Researcher: The target is arsenate reductase from Pseudomonadota: MDKMLTIYGIKNCNTMKKAMVWLDQHNVAYDFHDYKKLNISEETLREWAGQVDWTVLLNKAGTTFRRLPQEDKEELTQEKAISLMEQHPSLIKRPVVAQGGKILSIGFKEEEYKKLF

The starting nanobody, numbered sequentially along its chain, is: EVQLVESGGGLVQPGGSLRLSCAASGFPVENRLMSWVRQAPGKGLEWIGRIAPMGFTLYNPSLESLVTISRDNSKNTLYLQMNSLRAEDTATYYCARDAGTGGRLDYPYGLDVWGQGTTVTVSS

Predicted structure:
Amino acid sequence: MDKMLTIYGIKNCNTMKKAMVWLDQHNVAYDFHDYKKLNISEETLREWAGQVDWTVLLNKAGTTFRRLPQEDKEELTQEKAISLMEQHPSLIKRPVVAQGGKILSIGFKEEEYKKLF
Amino acid sequence: EVQLVESGGGLVQPGGSLRLSCAASGFPVENRLMSWVRQAPGKGLEWIGRIAPMGFTLYNPSLESLVTISRDNSKNTLYLQMNSLRAEDTATYYCARDAGTGGRLDYPYGLDVWGQGTTVTVSS
């Protein structure tokens, strides 16, 4: 039974670099899942949405969300958001750290990482 | 299928240098913490060092001045550069992948995939 620790996100992102640097410097071993190279399934996203509110997963702050057609931004539901995030991984907040399928953190805050790892 | 294959071992004179290679298949080396470990004849395993996904290295303090770990992501290959070699550096050298479970790096217990090893002999 193993419980791989995975950090999900996008390689060329300052917040991802801060998180991965922190993990590396604190000798925490993990697997990196690059959303852009490996994509992420709707099944995984739905499993995450069963653990946290899907609104916590959706990155509305970047240009990808702003550039979506207005009809895609209207009347968001969990299933619509999951579909959008699967199609456009930049819409998924990052980093997401999970172990054995369970989310441990979303985003990077050093004080949270100190408590978790 | 996940595999690691070391190469570059051989006979080298004391004071010499050698670069070992570790070709990985089945996963990107840049996604995982990767280690080099060696075993001298009749001895236990000795952890040499590791390279993390962001490229930071950590070395066994007793070997730090002698070794450098690097990685070429485009070739999916890990390297161990060794300098100023001594007779006591005679060993079989292995590359290994961390299981990625968030555990502390305490060789060899967290290493899940190992290569076959490549033998380095430092002649006196």

Modeller: Every structure and outcome here comes from computational prediction, and none from experiment.

Researcher: The first round is Arg32Val in the binder's CDR1, where the arginine rests against target Asp31. What happens?

Modeller: The variant is expected to be a much weaker binder, and it has no reliable placement on the target. Valine probably lacks the reach and positive charge that suit a neighbouring aspartate.

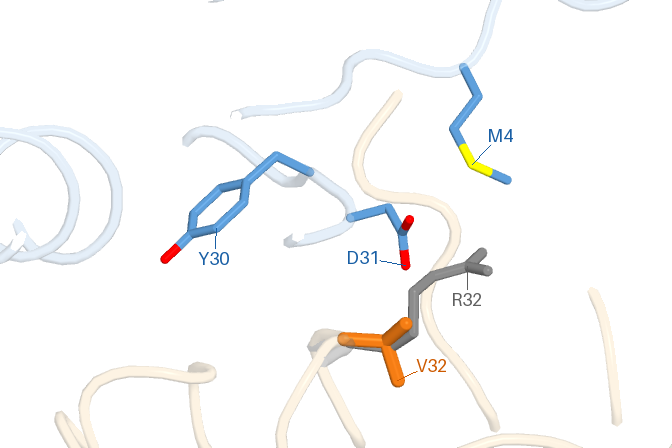
Arg32Val is overlaid on the earlier pose near target Met4, Tyr30 and Asp31, with the old side chain gray, the new one orange and target residues blue. The close-ups each come from a single predicted structure, whose polar contacts are dashed; some don't hold up in repeat predictions, and the text doesn't count them.

Researcher: In CDR2, Arg50 hydrogen-bonds to target Asn27 and the backbone of target Asp24. What about Arg50Gln?

Modeller: A far weaker binder is expected, with no dependable pose. Glutamine can donate hydrogen bonds too, but it is shorter and neutral, and may be unable to bridge both partners.

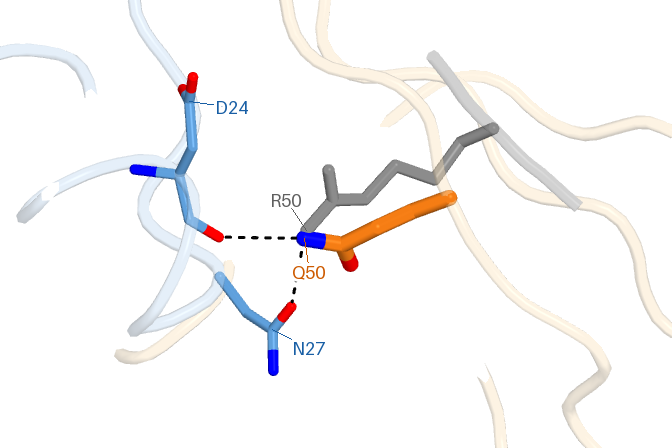
Arg50Gln is shown with target Asp24 and Asn27.

Researcher: Next come Leu33Asp and Leu58Met together. Binder Leu33 lies against target Ala29, while Leu58 only grazes target Asn27.

Modeller: That pair is expected to give a much weaker binder, whose position is uncertain. A charge beside the alanine's methyl group could be costly, but the two effects cannot be separated.

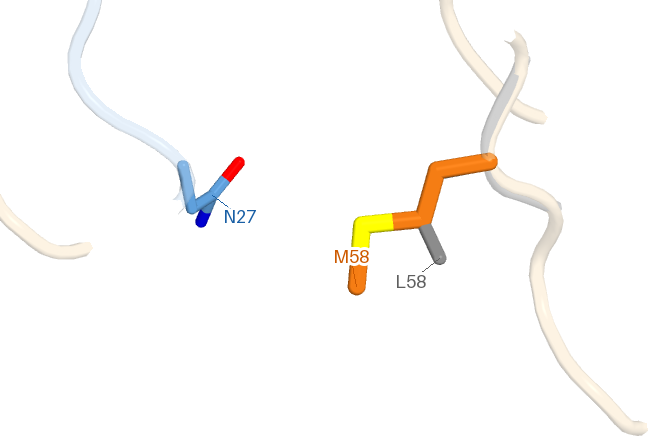
Leu58Met is overlaid on the earlier pose beside target Asn27.

Researcher: And Ala52Phe with Gly102Ala? Binder Ala52 sits against target Asp24, and Gly102 in CDR3 shares a backbone hydrogen bond with target Ala29.

Modeller: This is also expected to be a far weaker binder, and no convincing complex emerges. A phenyl ring may not fit where a methyl group sits, though either substitution could be responsible.

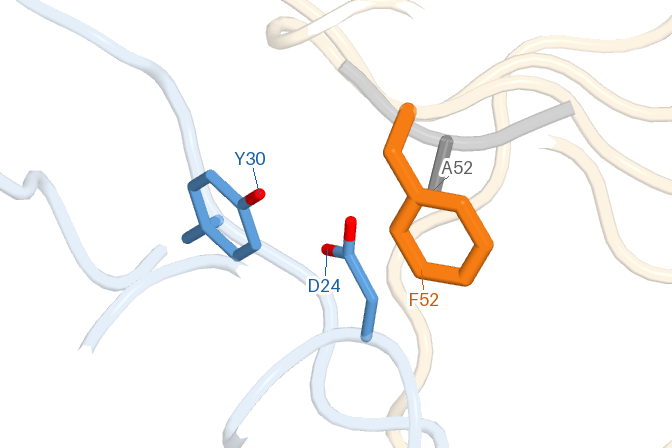
Ala52Phe is shown with target Asp24 and Tyr30.

Researcher: Pro53Ile replaces a CDR2 proline that leans on target Tyr30. How does it fare?

Modeller: It is expected to be a much weaker binder, with no trustworthy pose to inspect. Proline restricts the backbone and sits well against aromatic rings, so the loop may lose both shape and fit.

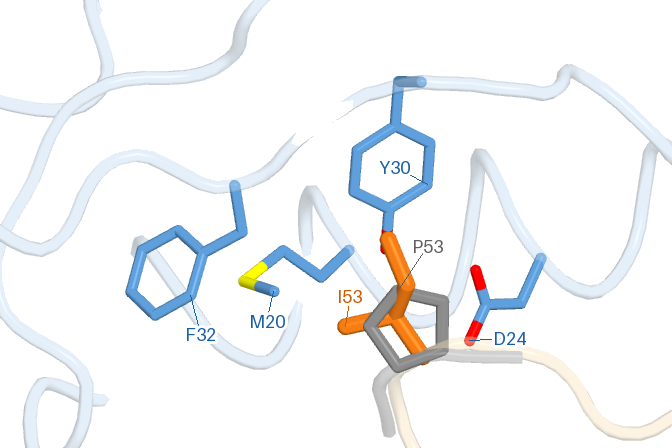
Pro53Ile appears among target Met20, Asp24, Tyr30 and Phe32.

Researcher: What about Leu58Lys, at the CDR2 position that just brushes target Asn27?

Modeller: A stronger binder is expected, and it becomes the current lead. Lys58 makes no lasting target contact, although binder Leu105 now meets Asn27. Lysine may suit an exposed edge better than leucine, but the contacts do not clearly explain the gain.

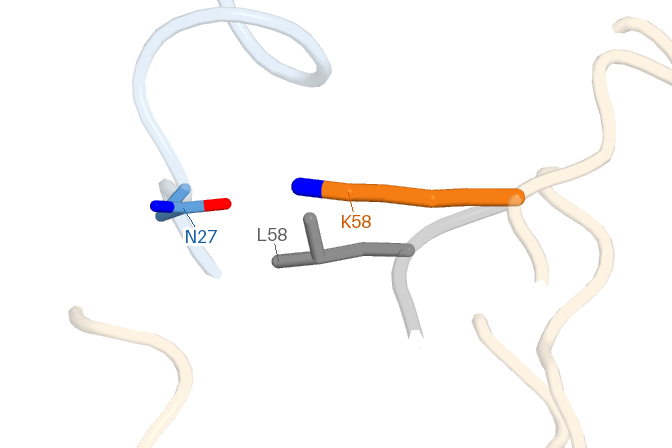
Leu58Lys is shown beside target Asn27.

Researcher: In this lead, Gly100 in CDR3 only skims target Ala29. What does Gly100Ala do?

Modeller: It is expected to make a stronger binder and is carried forward with Lys58. Ala100 forms a backbone hydrogen bond with target Leu5, as Gly100 does in the starting design, and nestles against target Tyr30 and Asp31. Binder Arg32 gains a salt bridge to Asp31. The methyl group plausibly fills a small space and steadies the loop.

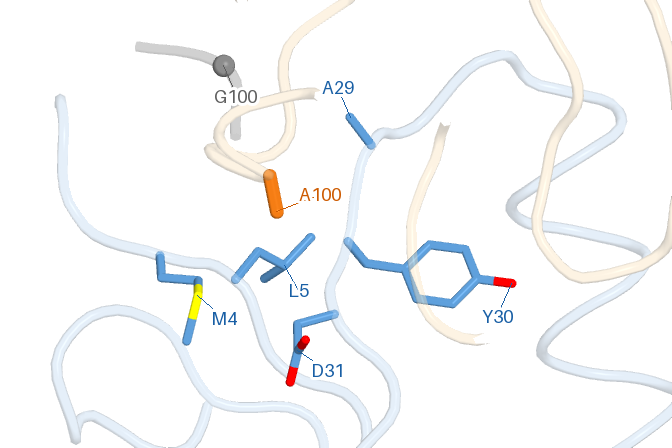
Gly100Ala is shown near target Leu5, Ala29, Tyr30 and Asp31, with the old binder overlaid on the new pose.

Researcher: Phe56 in CDR2 covers target Val21, Asp24 and Gln25. What comes of Phe56Ile?

Modeller: Expected binding is about the same, so the current lead stays. Ile56 keeps only the Asp24 contact, which suggests that the ring's wider coverage of this helix is dispensable.

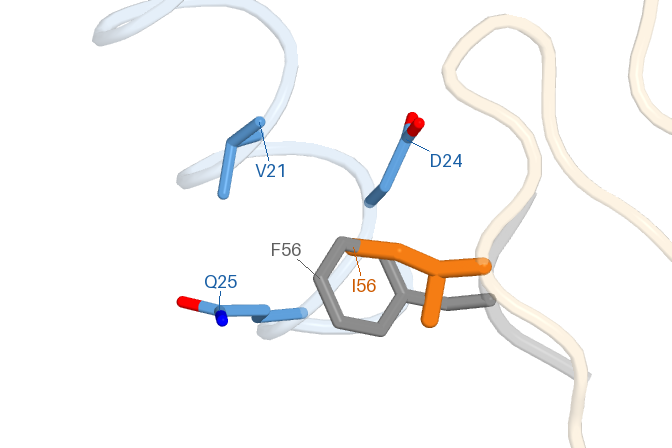
Phe56Ile is shown with target Val21, Asp24 and Gln25.

Researcher: And Gly102Leu, at the glycine whose backbone pairs with target Ala29?

Modeller: A comparable binder is expected, and the substitution is not kept. Leu102 trades that bond for contact with target Gln99 and Phe117. Binder Thr101 gains target Lys3 but loses Asp2 and its hydrogen bond to Gln99, while binder Ala100 leaves target Asp31. Gains and losses may cancel.

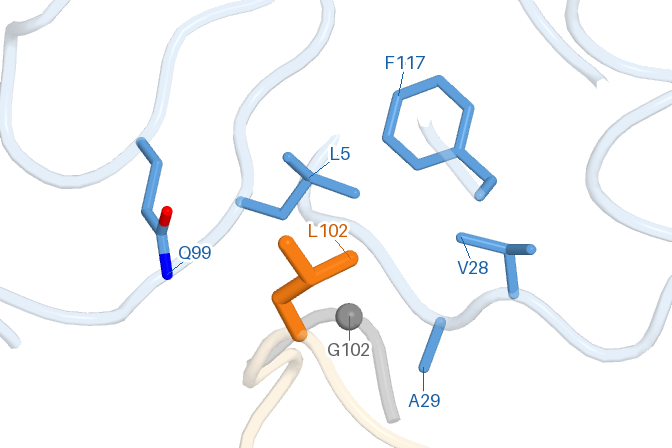
Gly102Leu is shown among target Leu5, Ala29, Gln99 and Phe117.

Researcher: The next round combines Leu33Met with Phe56Ile. Binder Leu33 now hardly reaches target Ala29 and Tyr30, and Phe56 still covers target Val21, Asp24 and Gln25.

Modeller: Together they are expected to give a stronger binder, and both enter the current lead. Met33 settles against Ala29, and Ile56 against Asp24 and Gln25. Binder Asp98 also meets Ala29, and Arg50 regains its bond to the Asp24 backbone. Since Phe56Ile alone changes little, the flexible methionine probably supplies the gain, alone or in concert with isoleucine.

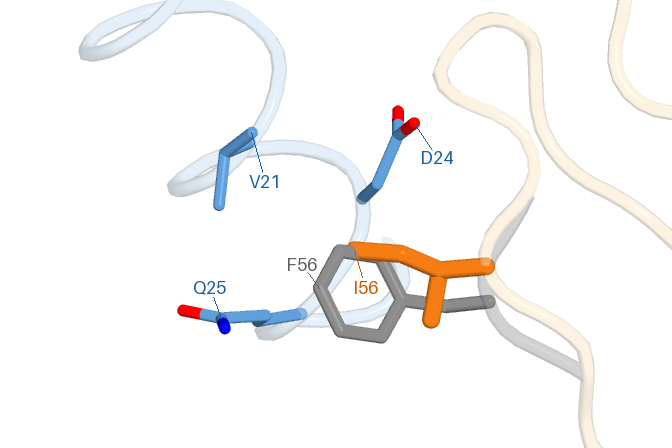
Phe56Ile appears beside target Val21, Asp24 and Gln25.

Researcher: How about Met54Ala with Gly102Ala? Binder Met54 lies along target Lys17, Met20, Val21 and Asp24, and its backbone bonds to Asp24. Gly102 still pairs with target Ala29.

Modeller: The expectation is a much weaker binder. Ala54 retains Met20, Val21 and the hydrogen bond, but no longer packs against Lys17 or Asp24. Ala102 loses the Ala29 bond and merely brushes target Lys3 and Gln99. Binder Thr101 loses its Gln99 bond, though Ile56 picks up Val21. Thinner helix packing, a disturbed CDR3 or both could account for the drop.

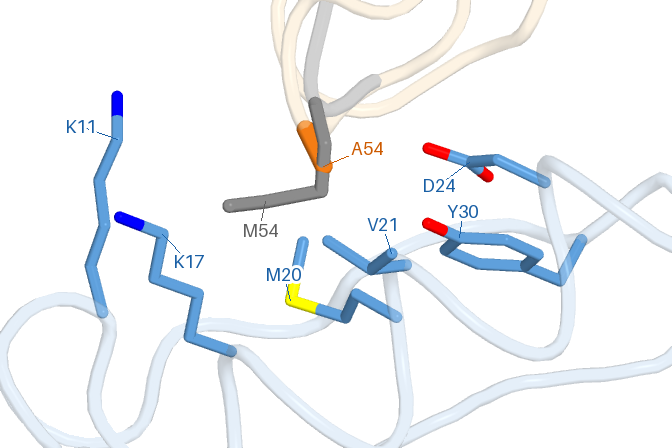
Met54Ala is shown with target Lys17, Met20, Val21 and Asp24.

Researcher: Asn31 in CDR1 touches target Phe32 and bonds to its backbone through both main chain and side chain. What does Asn31Met give?

Modeller: It is expected to be a weaker binder. Met31 keeps the main-chain bond and touches target Phe32, Lys37 and Leu38, but cannot make the side-chain bond. Binder Glu30 loses its salt bridge to target Lys11, and Met54 shifts toward Lys11, giving up target Val21 and the Asp24 bond. New packing, including some from binder Pro53 and Ile56, apparently cannot repay those polar losses.

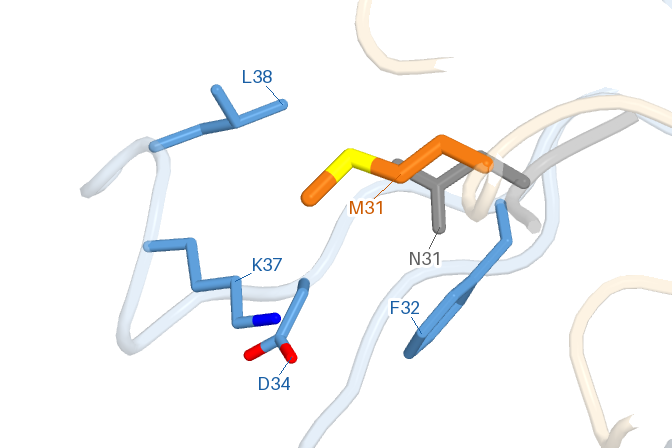
Asn31Met is shown with target Phe32, Asp34, Lys37 and Leu38.

Researcher: What if Gly102Leu goes into the current lead, where the glycine again bonds to target Ala29?

Modeller: It is expected to bind about equally well, so glycine stays. Leucine again reaches target Gln99 and Phe117, at the cost of the Ala29 bond and binder Thr101's contacts with target Asp2 and Gln99. It looks like another even trade.

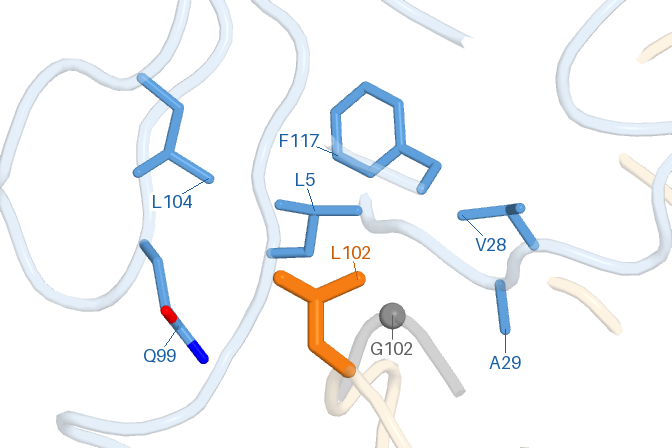
Gly102Leu appears with target Ala29, Gln99, Leu104 and Phe117.

Researcher: And Arg50Thr, at the arginine that links target Asn27 and the Asp24 backbone?

Modeller: A far weaker binder is expected, and its placement is unresolved. Threonine fares like glutamine, so polarity alone seems insufficient without arginine's length and charged tip.

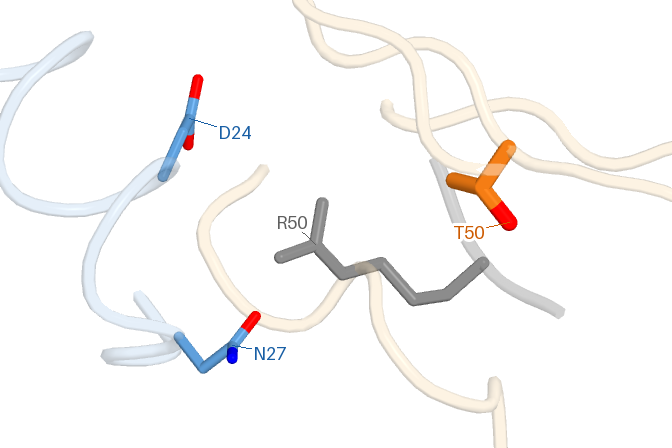
Arg50Thr is shown with target Asp24 and Asn27.

Researcher: Ala52Asn and Met54His come together. Both original residues touch target Asp24, and the methionine also spans target Lys17, Met20 and Val21.

Modeller: This variant is expected to be a much weaker binder, with no credible docked arrangement. Asparagine may crowd a tight spot, and histidine may follow the helix less well than methionine, but neither is tested alone.

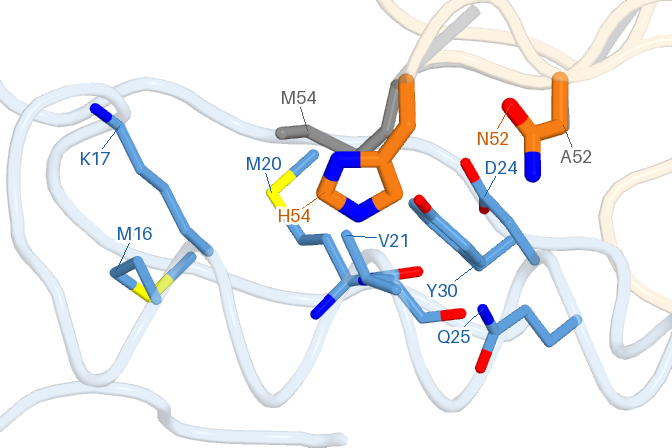
Met54His and Ala52Asn are overlaid on the earlier pose near target Lys17, Met20, Val21 and Asp24.

Researcher: What about Met33Ala, where the methionine rests on target Ala29?

Modeller: That is expected to yield a far weaker binder. Ala33 has no consistent target contact, and binder Asp98 also loses Ala29. A methyl group is probably too short to fill the space.

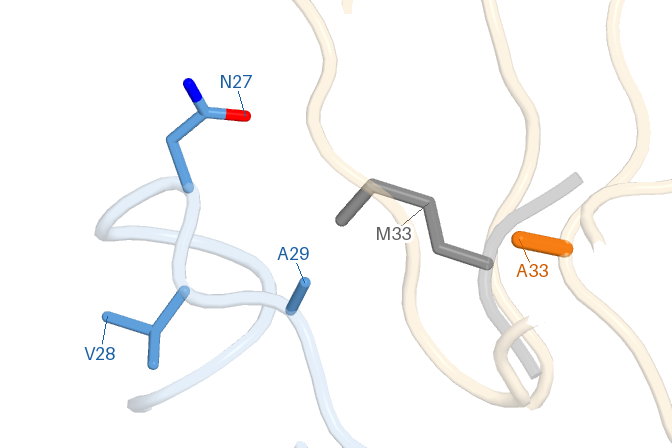
Met33Ala is shown with target Asn27, Val28 and Ala29.

Researcher: Which design comes out best overall?

Modeller: The one carrying Leu33Met, Phe56Ile, Leu58Lys and Gly100Ala. It is expected to be a much stronger binder than the start, and its interface is predicted with confidence. Its sequence is: EVQLVESGGGLVQPGGSLRLSCAASGFPVENRMMSWVRQAPGKGLEWIGRIAPMGITKYNPSLESLVTISRDNSKNTLYLQMNSLRAEDTATYYCARDAATGGRLDYPYGLDVWGQGTTVTVSS

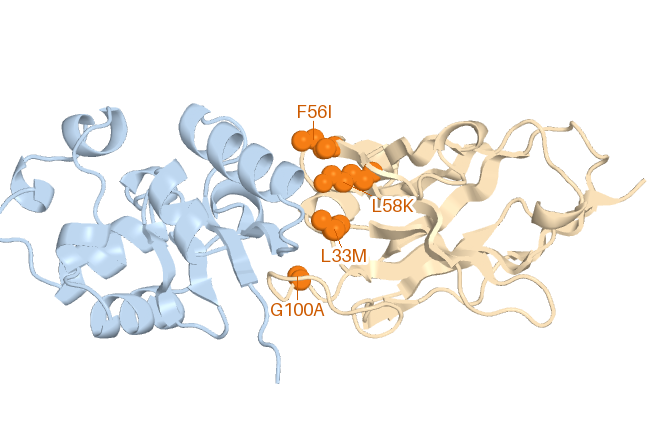
The whole final complex is shown with the target pale blue, the binder pale orange and side chains that differ from the start as orange spheres.

Researcher: So what does this target want from a binder?

Modeller: The predictions favor close packing and backbone hydrogen bonds along target Ala29 to Phe32. On the binder, that means asparagine at 31, a long positive side chain at 32 facing target Asp31, a long nonpolar one at 33, proline at 53 and alanine at 100. Around target Asp24, they favor binder Arg50 and, on the evidence of paired substitutions only, a small residue at 52 and methionine at 54.

There is more freedom at binder position 56, which accepts phenylalanine or isoleucine, and at 102, which accepts glycine or leucine. Lysine is preferred to leucine at 58. The predictions argue against shortening Arg32, Met33 or Arg50, replacing Pro53 with isoleucine, or trading Asn31's side-chain hydrogen bond for nonpolar contact.